Scientist: The target is an anti-sigma factor antagonist from Burkholderiales, with this sequence: MPSQGTTAALRIEGEMTIYRAAELKDVLSEALRQAATEARALALDLSLVTEFDSAGVQLLLLARREAERQGQAMHLLAYSPAVREVLDLTGLASRIGHTREGANA

The starting nanobody, numbered sequentially along its chain, is: QLQLVESGGGLVQAGGSMRLSCAASGTISNNPMGWHRQAPGKQRELVAKIFKGGTLFDDSVKGRFTISRDNTKNTVYLQMNSLKVEDTAVYYCAADDKVTYELAYWGQGTQVTVSS

Modelled complex:
């Protein structure tokens, strides 16, 4: 799976909340488009996300659905404690991506 | 029309560091900005891109390269650490149109050569 030029990693920093939802929707959509143009999977690095709420969950689910519609692989590479807590509480960590063992924050 | 000029390239030993700069002729605060590279015989490929809300990296440089932007100087930087011979390439600065996010502007490139 990971190999020469087959994966691009998108790092999001700071809040992933309702207050940045429109901005981050655009960021995620453009990152998916850029990765697709280069025939690469998109890996999300959320290790520097400081706040994460239900809007953040919706952004990830939307990005996953968009990636699936395009036949593009997307997975969660790493996540912060804030992201982990919400994904664990909602049971969504496995559904958003097949992360490598040992992903932390 | 936005013009981009790269600087900072040159020869460096493997394991070393180098910082590339890309000076823009106008305001870049809302343009996604990035670096692409082209090794001999290869197509130009994305290295890193900075958005208002995030950064995108090719997997091979993640953890070794960082990208930053100084909007007061209209300049984007690529800090390259732990350089490897396979990082040898011409590095191009690129800017997307700030509305469509389509690649619209390119610099002329700067050579980075990593020797063992």
């Amino acid at each position: 799976m990971p190999s020469q030029g087959t994966t691009a990693a998108l790092r999001i920093e700071g809040e992933m909340t309702i207050y940045r939802a429109a901005e981050l929707k655009d960021v995620l959509s453009e990152a998916l488009r850029q990765a697709a143009t280069e025939a690469r999977a998109l890996a999300l690095d959320l290790s520097l996300v400081t706040e994460f709420d239900s809007a953040g969950v919706q952004l990830l689910l939307l990005a996953r659905r968009e990636a699936e519609r395009q036949g593009q692989a997307m997975h969660l590479l790493a996540y912060s404690p804030a992201v982990r807590e919400v994904l664990d509480l909602t049971g969504l960590a496995s559904r958003i991506g097949h992360t490598r063992e040992g992903a932390n924050a | 029309q936005l013009q981009l000029v790269e600087s900072g390239g040159g020869l460096v030993q493997a394991g070393g560091s180098m910082r590339l700069s890309c000076a823009a002729s106008g305001t870049i605060s809302n343009n996604p900005m990035g670096w692409h590279r082209q090794a001999p015989g290869k197509q130009r490929e994305l290295v890193a891109k900075i958005f208002k809300g995030g950064t995108l990296f090719d997997d091979s440089v993640k953890g070794r390269f960082t990208i930053s932007r100084d909007n007061t100087k209209n300049t984007v930087y690529l800090q390259m650490n732990s350089l490897k011979v396979e990082d040898t390439a011409v590095y191009y600065c690129a800017a997307d149109d700030k509305v469509t996010y389509e690649l619209a502007y390119w610099g002329q490139g700067t050579q980075v050569t990593v020797s063992s």

Colleague: All structures and binding effects discussed here are computed predictions, and none is a measurement.

Scientist: How does the first step, K52Y in the binder's CDR2, fare?

Colleague: It underperforms the starting design in silico, so lysine stays. K52 only grazes the target's E23, yet with tyrosine the complex cannot be modelled reliably. Losing a positive charge near that glutamate or adding a bulky ring might matter, but so faint a contact doesn't settle the cause.

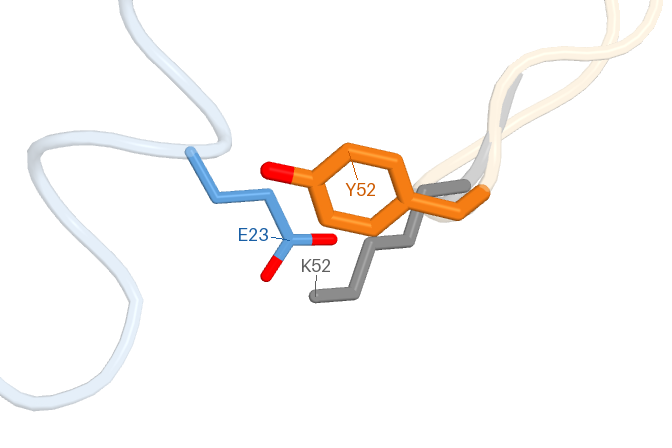
K52Y is shown beside the target's E23, with the old side chain gray, the new one orange and target residues blue. Here and below, any dashes link polar atoms that lie close in one sampled model; the text goes by what most predictions agree on, which may be fewer bonds.

Scientist: What about Y101N, in CDR3?

Colleague: That replacement outperforms the start in silico and becomes the running best. Tyrosine rests against E30 on a target helix, whereas asparagine makes a hydrogen bond, involving backbone, with the target's R33. A small polar residue may suit this charged surface better than an aromatic ring.

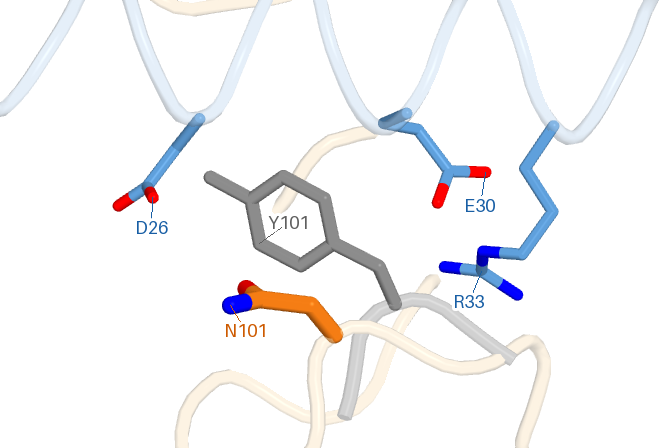
Y101N is shown with the target's D26, E30 and R33.

Scientist: With N101 in place, what does F57Y in CDR2 do?

Colleague: It comes out about level in silico and is not kept. Either residue forms a backbone-to-backbone hydrogen bond with A9 in a target strand, which needs no side-chain hydroxyl. Elsewhere, the binder's E45 and K62 gain packing against the target's Q4 and L77, respectively, without evident benefit.

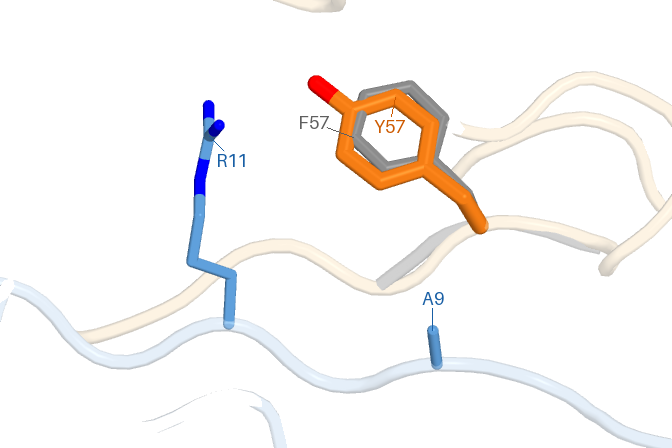
F57Y appears alongside the target's A9 and R11.

Scientist: And K49R, also in CDR2?

Colleague: It roughly ties with the running best in silico, so K49 remains. Lysine just brushes the target's helical Q34, while arginine lies against it more fully. Both are long and positively charged, which may make them interchangeable here.

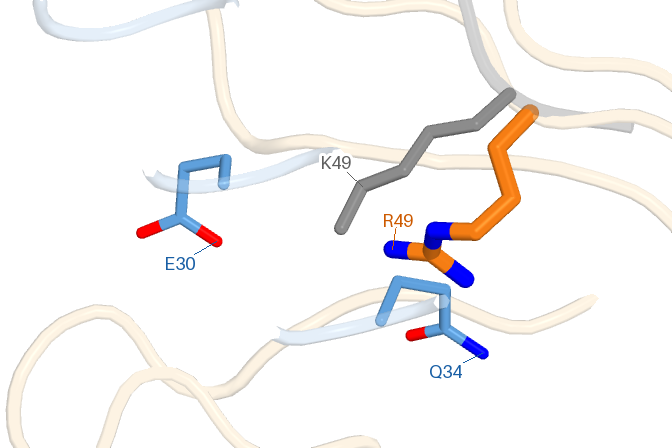
K49R is drawn with the target's E30 and Q34.

Scientist: Back in CDR3, how does N101L compare?

Colleague: It underperforms in silico, and asparagine is retained. Leucine gives up the hydrogen bond to the target's R33 and leans on its E30, much as tyrosine does. That suggests a hydrophobic side chain is a poor match for this charged part of the helix.

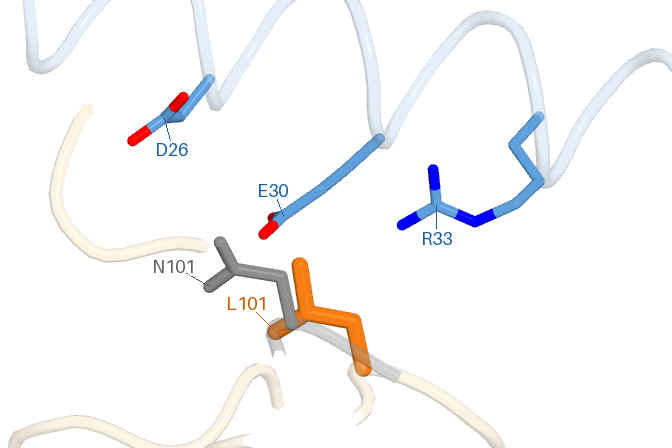
N101L is shown near the target's D26, E30 and R33.

Scientist: What happens with F51V in CDR2?

Colleague: In silico it underperforms by a wide margin and is dropped. F51 sits against the target's L10, V27 and E30, spanning a strand and a helix. With valine, no dependable binding arrangement emerges. Its short, beta-branched side chain probably cannot reach far enough to cover this partly hydrophobic patch.

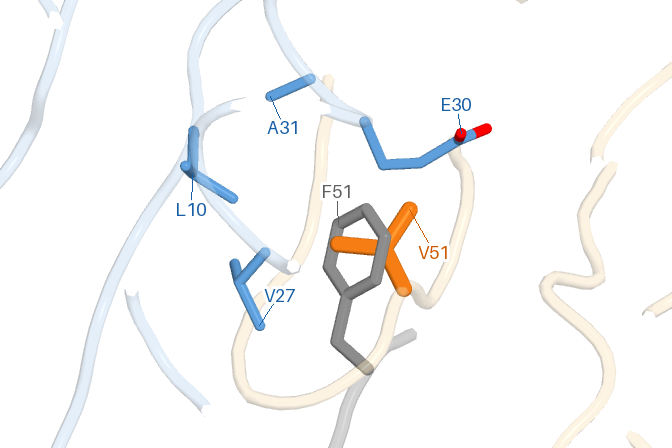
F51V is drawn among the target's L10, V27, E30 and A31.

Scientist: The next step combines G54Y/T55Q/D58E/N101W, across CDR2 and CDR3. What is the result?

Colleague: The combination heavily underperforms in silico, and none of it carries forward. In the running best, G54 skims the target's R11 and I12, T55 pairs backbones with that R11, D58 forms a salt bridge with the target's R40, and N101 bonds to its R33. The variant has no reliable placement. Every replacement adds bulk, so crowding is plausible, but no single one can be blamed.

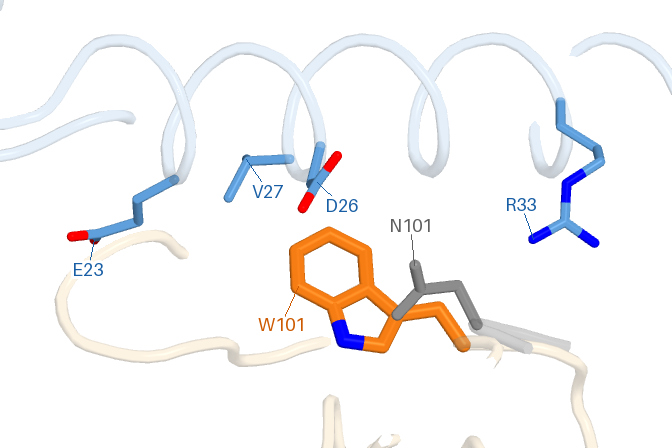
N101W is shown with the target's E23, D26, V27 and R33, with the variant laid onto the earlier design's pose.

Scientist: And G54M/T55Q/L56I/E102W, in the same loops?

Colleague: This set also underperforms severely in silico and is discarded. Besides changing G54 and T55, it alters L56, which nestles between the target's strand residues A8, A9 and L10 and its helix residues A31 and Q34. The binder's E102 has no lasting contact to lose. The modelled complex becomes uncertain, perhaps because CDR2 no longer fits along the strand, though the individual effects cannot be separated.

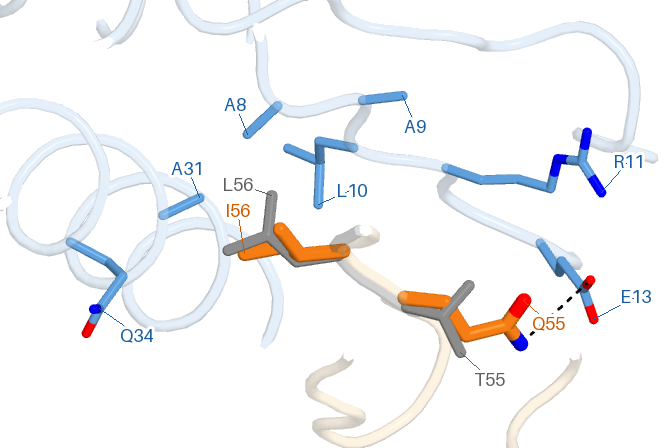
L56I/T55Q is shown with target residues including A8, L10, R11, A31 and Q34.

Scientist: How does F51L turn out?

Colleague: Leucine outperforms phenylalanine in silico, so the running best now carries F51L/Y101N. L51 keeps the packing against the target's V27 and E30 but not its L10, and the binder's L56 loses contact with the target's A9. Those losses don't explain a gain. Possibly leucine offers the reach that valine lacks while fitting more easily than a rigid ring.

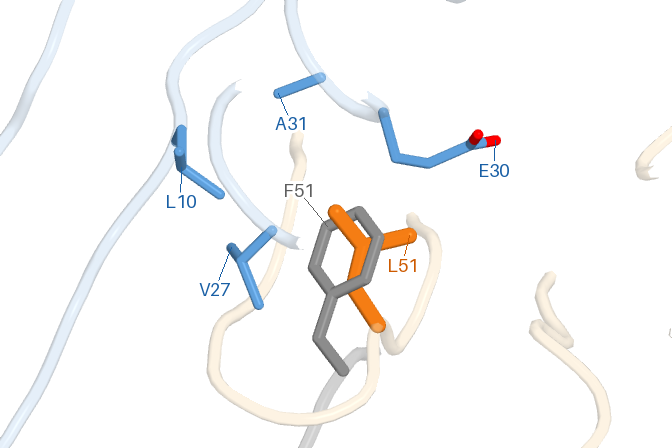
F51L appears with the target's L10, V27, E30 and A31.

Scientist: What comes of G53A/T55D/L56W/D58T, all in CDR2?

Colleague: It underperforms sharply in silico, leaving the running best unchanged. Beforehand, G53 lies lightly against the target around I12 and R20, and T55 pairs with the backbone of the target's R11. L56 contacts the target's A8, L10 and Q34, and D58, in this model, hydrogen-bonds to its T6. Afterward, the binder cannot be placed with confidence. Tryptophan may be too large for the space leucine fills, but any of the replacements could contribute.

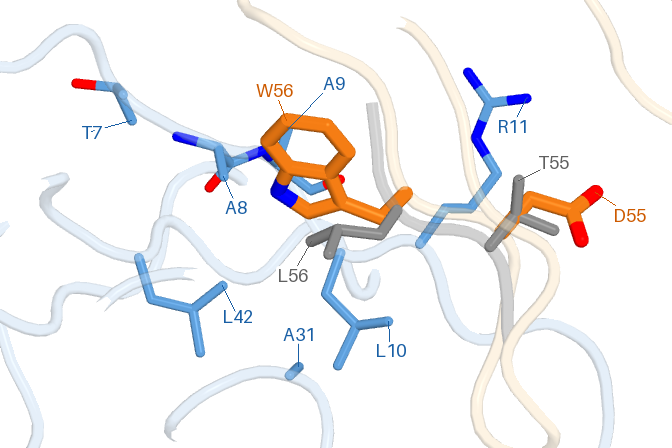
L56W/T55D is overlaid on the earlier design's pose, near target residues including A8, L10, R11 and A31.

Scientist: What does L56A do by itself?

Colleague: It greatly underperforms in silico, so leucine stays. L56 packs against the target's A8, L10 and Q34, and trimming it to a methyl group leaves no convincing model of the complex. Since this is a lone replacement, it points to L56 as a hydrophobic anchor between strand and helix.

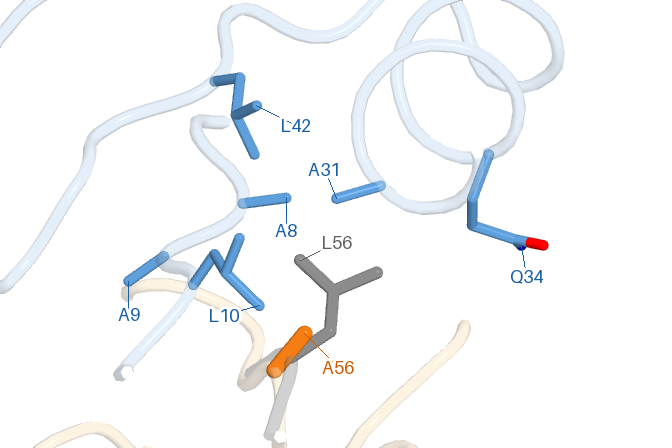
L56A is superimposed on the earlier design's pose, with the target's A8, A9, L10, A31, Q34 and L42.

Scientist: How about N101K in CDR3?

Colleague: Lysine outperforms asparagine in silico and joins the running best. The hydrogen bond to the target's R33 disappears, and K101 makes only glancing contact with its D26 and E30. Both are acidic, so a loose electrostatic attraction could account for the gain, even without a defined salt bridge.

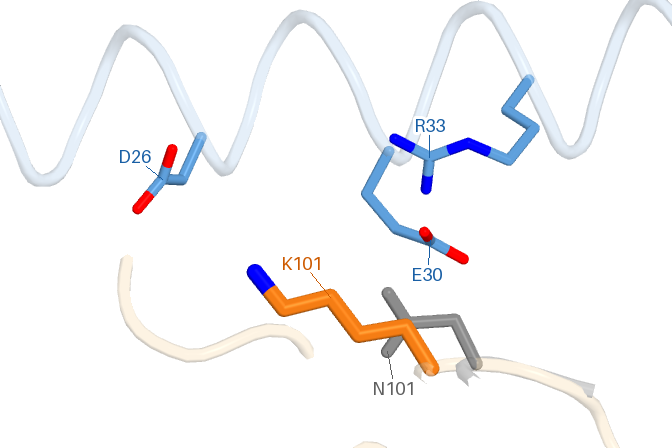
N101K is drawn beside the target's D26, E30 and R33.

Scientist: And L51E in CDR2?

Colleague: That one underperforms drastically in silico and is set aside. Leucine covers the target's V27 and E30, while glutamate yields no trustworthy pose. It would bring a negative charge against a hydrophobic valine and another glutamate, probably incurring both repulsion and a cost for shedding water.

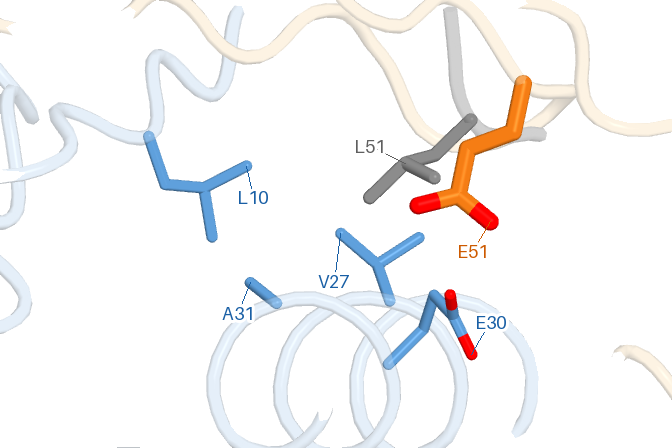
L51E is laid onto the earlier design's pose, among the target's L10, V27, E30 and A31.

Scientist: Where does D58G, at the end of CDR2, land?

Colleague: It underperforms the running best in silico, so aspartate is kept. D58 lies against the target's R40 and forms a salt bridge with it, whereas glycine hardly reaches that arginine or the target's T7. The binder's K62 also loses its packing against the target's D45. The missing charge pair is a likely cause, and a floppier backbone may add to it.

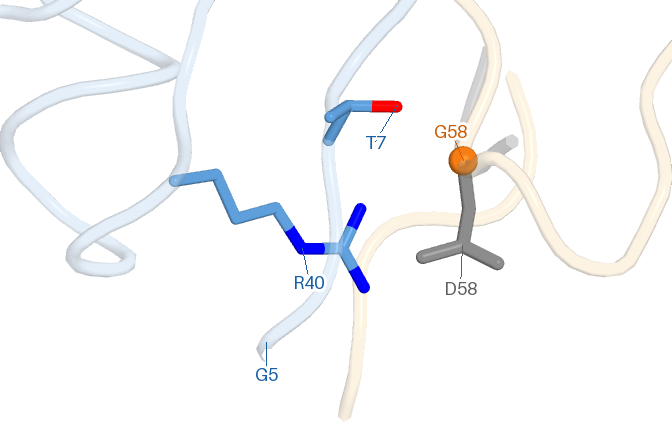
D58G is shown with the target's G5, T7 and R40.

Scientist: What is the outcome for G54A in CDR2?

Colleague: In silico, it outperforms the running best and takes its place. Glycine only skirts the target's L10, R11 and V27, while alanine settles against its I12. The binder's G53 also gains a backbone-to-backbone hydrogen bond with the target's E13, although K49 loses its hydrogen bond to the target's Q34. The added methyl may fill a small gap and steady the loop along the strand.

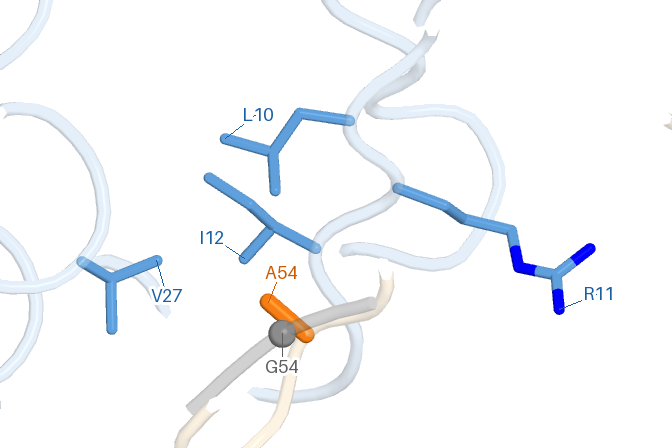
G54A appears next to the target's L10, R11, I12 and V27.

Scientist: How does N30G/P32N/K52P/F57Y do, spanning CDR1 and CDR2?

Colleague: Together they outperform the running best in silico, and all are carried forward. Binder positions 30 and 32 have no persistent target contact before or after, and Y57 keeps the backbone bond to the target's A9. P52 preserves lysine's backbone hydrogen bond to the target's R20 and its packing against E23, while adding the target's V27. Proline might stiffen the turn usefully, but it isn't tested alone, so the credit belongs to the set.

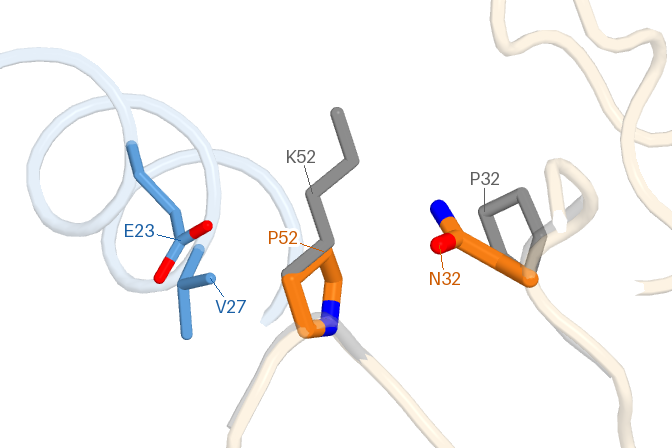
K52P/P32N is shown with the target's E23 and V27.

Scientist: What about L56M in CDR2?

Colleague: The two designs are about even in silico, and leucine remains. Both side chains contact the target's A8, A31 and Q34, but methionine trades the strand's A9 and L10 for the helix's A35. Given the alanine result, this site seems to need hydrophobic bulk, with some latitude in shape.

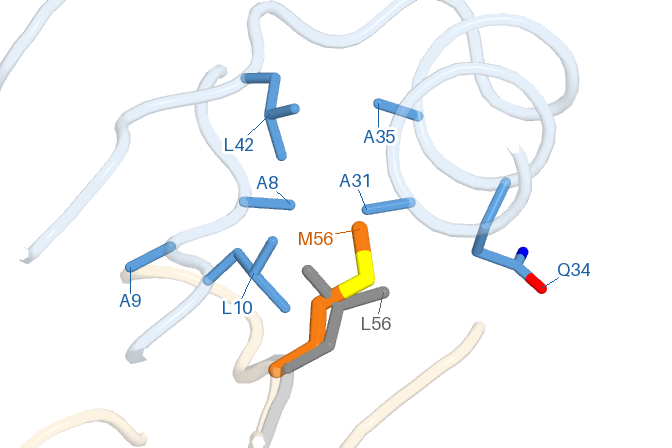
L56M is drawn among target residues including A8, A9, L10, A31, Q34 and A35.

Scientist: And L51E/G53L/Y57Q/D96I, across CDR2 and CDR3?

Colleague: It underperforms by a large margin in silico and is not adopted. In the running best, L51 rests on the target's V27 and E30, while G53 and Y57 bond to the target backbone at E13 and A9. The variant has no credible pose. Replacing D96 might relieve repulsion from the target's E30, but any benefit is hidden. L51E is already very damaging alone and could suffice to explain this, without clearing the others.

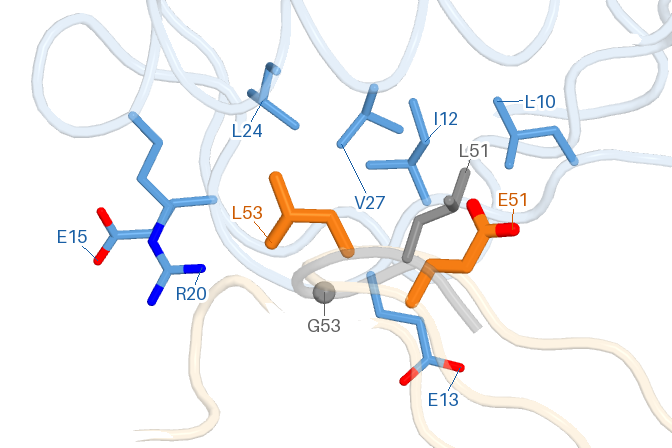
G53L/L51E is shown with target residues including L10, I12, E13, R20 and V27.

Scientist: Which design is best overall?

Colleague: The one carrying N30G/P32N/F51L/K52P/G54A/F57Y/Y101K. It far outperforms the start in silico and has a confidently predicted interface. Its sequence is: QLQLVESGGGLVQAGGSMRLSCAASGTISGNNMGWHRQAPGKQRELVAKILPGATLYDDSVKGRFTISRDNTKNTVYLQMNSLKVEDTAVYYCAADDKVTKELAYWGQGTQVTVSS

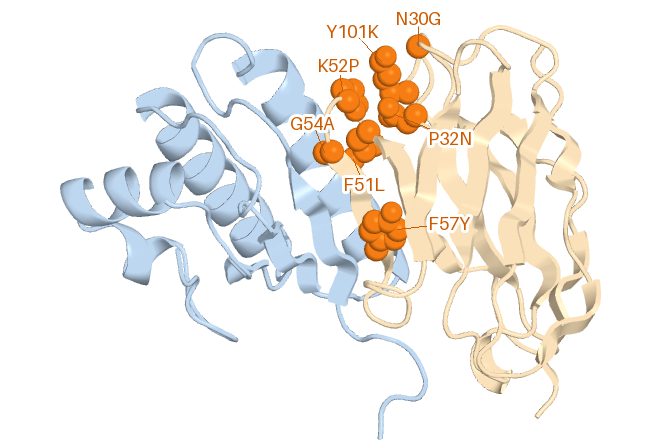
The whole final complex is shown with the target pale blue, the binder pale orange and side chains that differ from the start as orange spheres.

Scientist: So what does this target want from a binder?

Colleague: The predictions favor a backbone that runs along the target's strand, with binder residues 53, 55, 57 and 59 hydrogen-bonded to the target's E13, R11, A9 and T7. They also favor well-sized hydrophobic side chains on the binder: leucine or methionine at 56 between strand and helix, leucine at 51 against the target's V27, and alanine at 54 against its I12. Phenylalanine and tyrosine serve about equally at 57, and proline at 52 is supported only as part of a group.

Around that core, complementary charge is preferred, with aspartate at 58 facing the target's R40 and lysine at 101 near its D26 and E30. The binder's framework E45 also pairs with that arginine, though its contribution is untested.

For predicted binding, avoid valine or glutamate at binder position 51, tyrosine at 52, alanine at 56, glycine at 58, and leucine or tyrosine at 101. Combinations that enlarge 53 or 54 alongside other CDR2 replacements also fare very poorly, although the responsibility of each position is unresolved.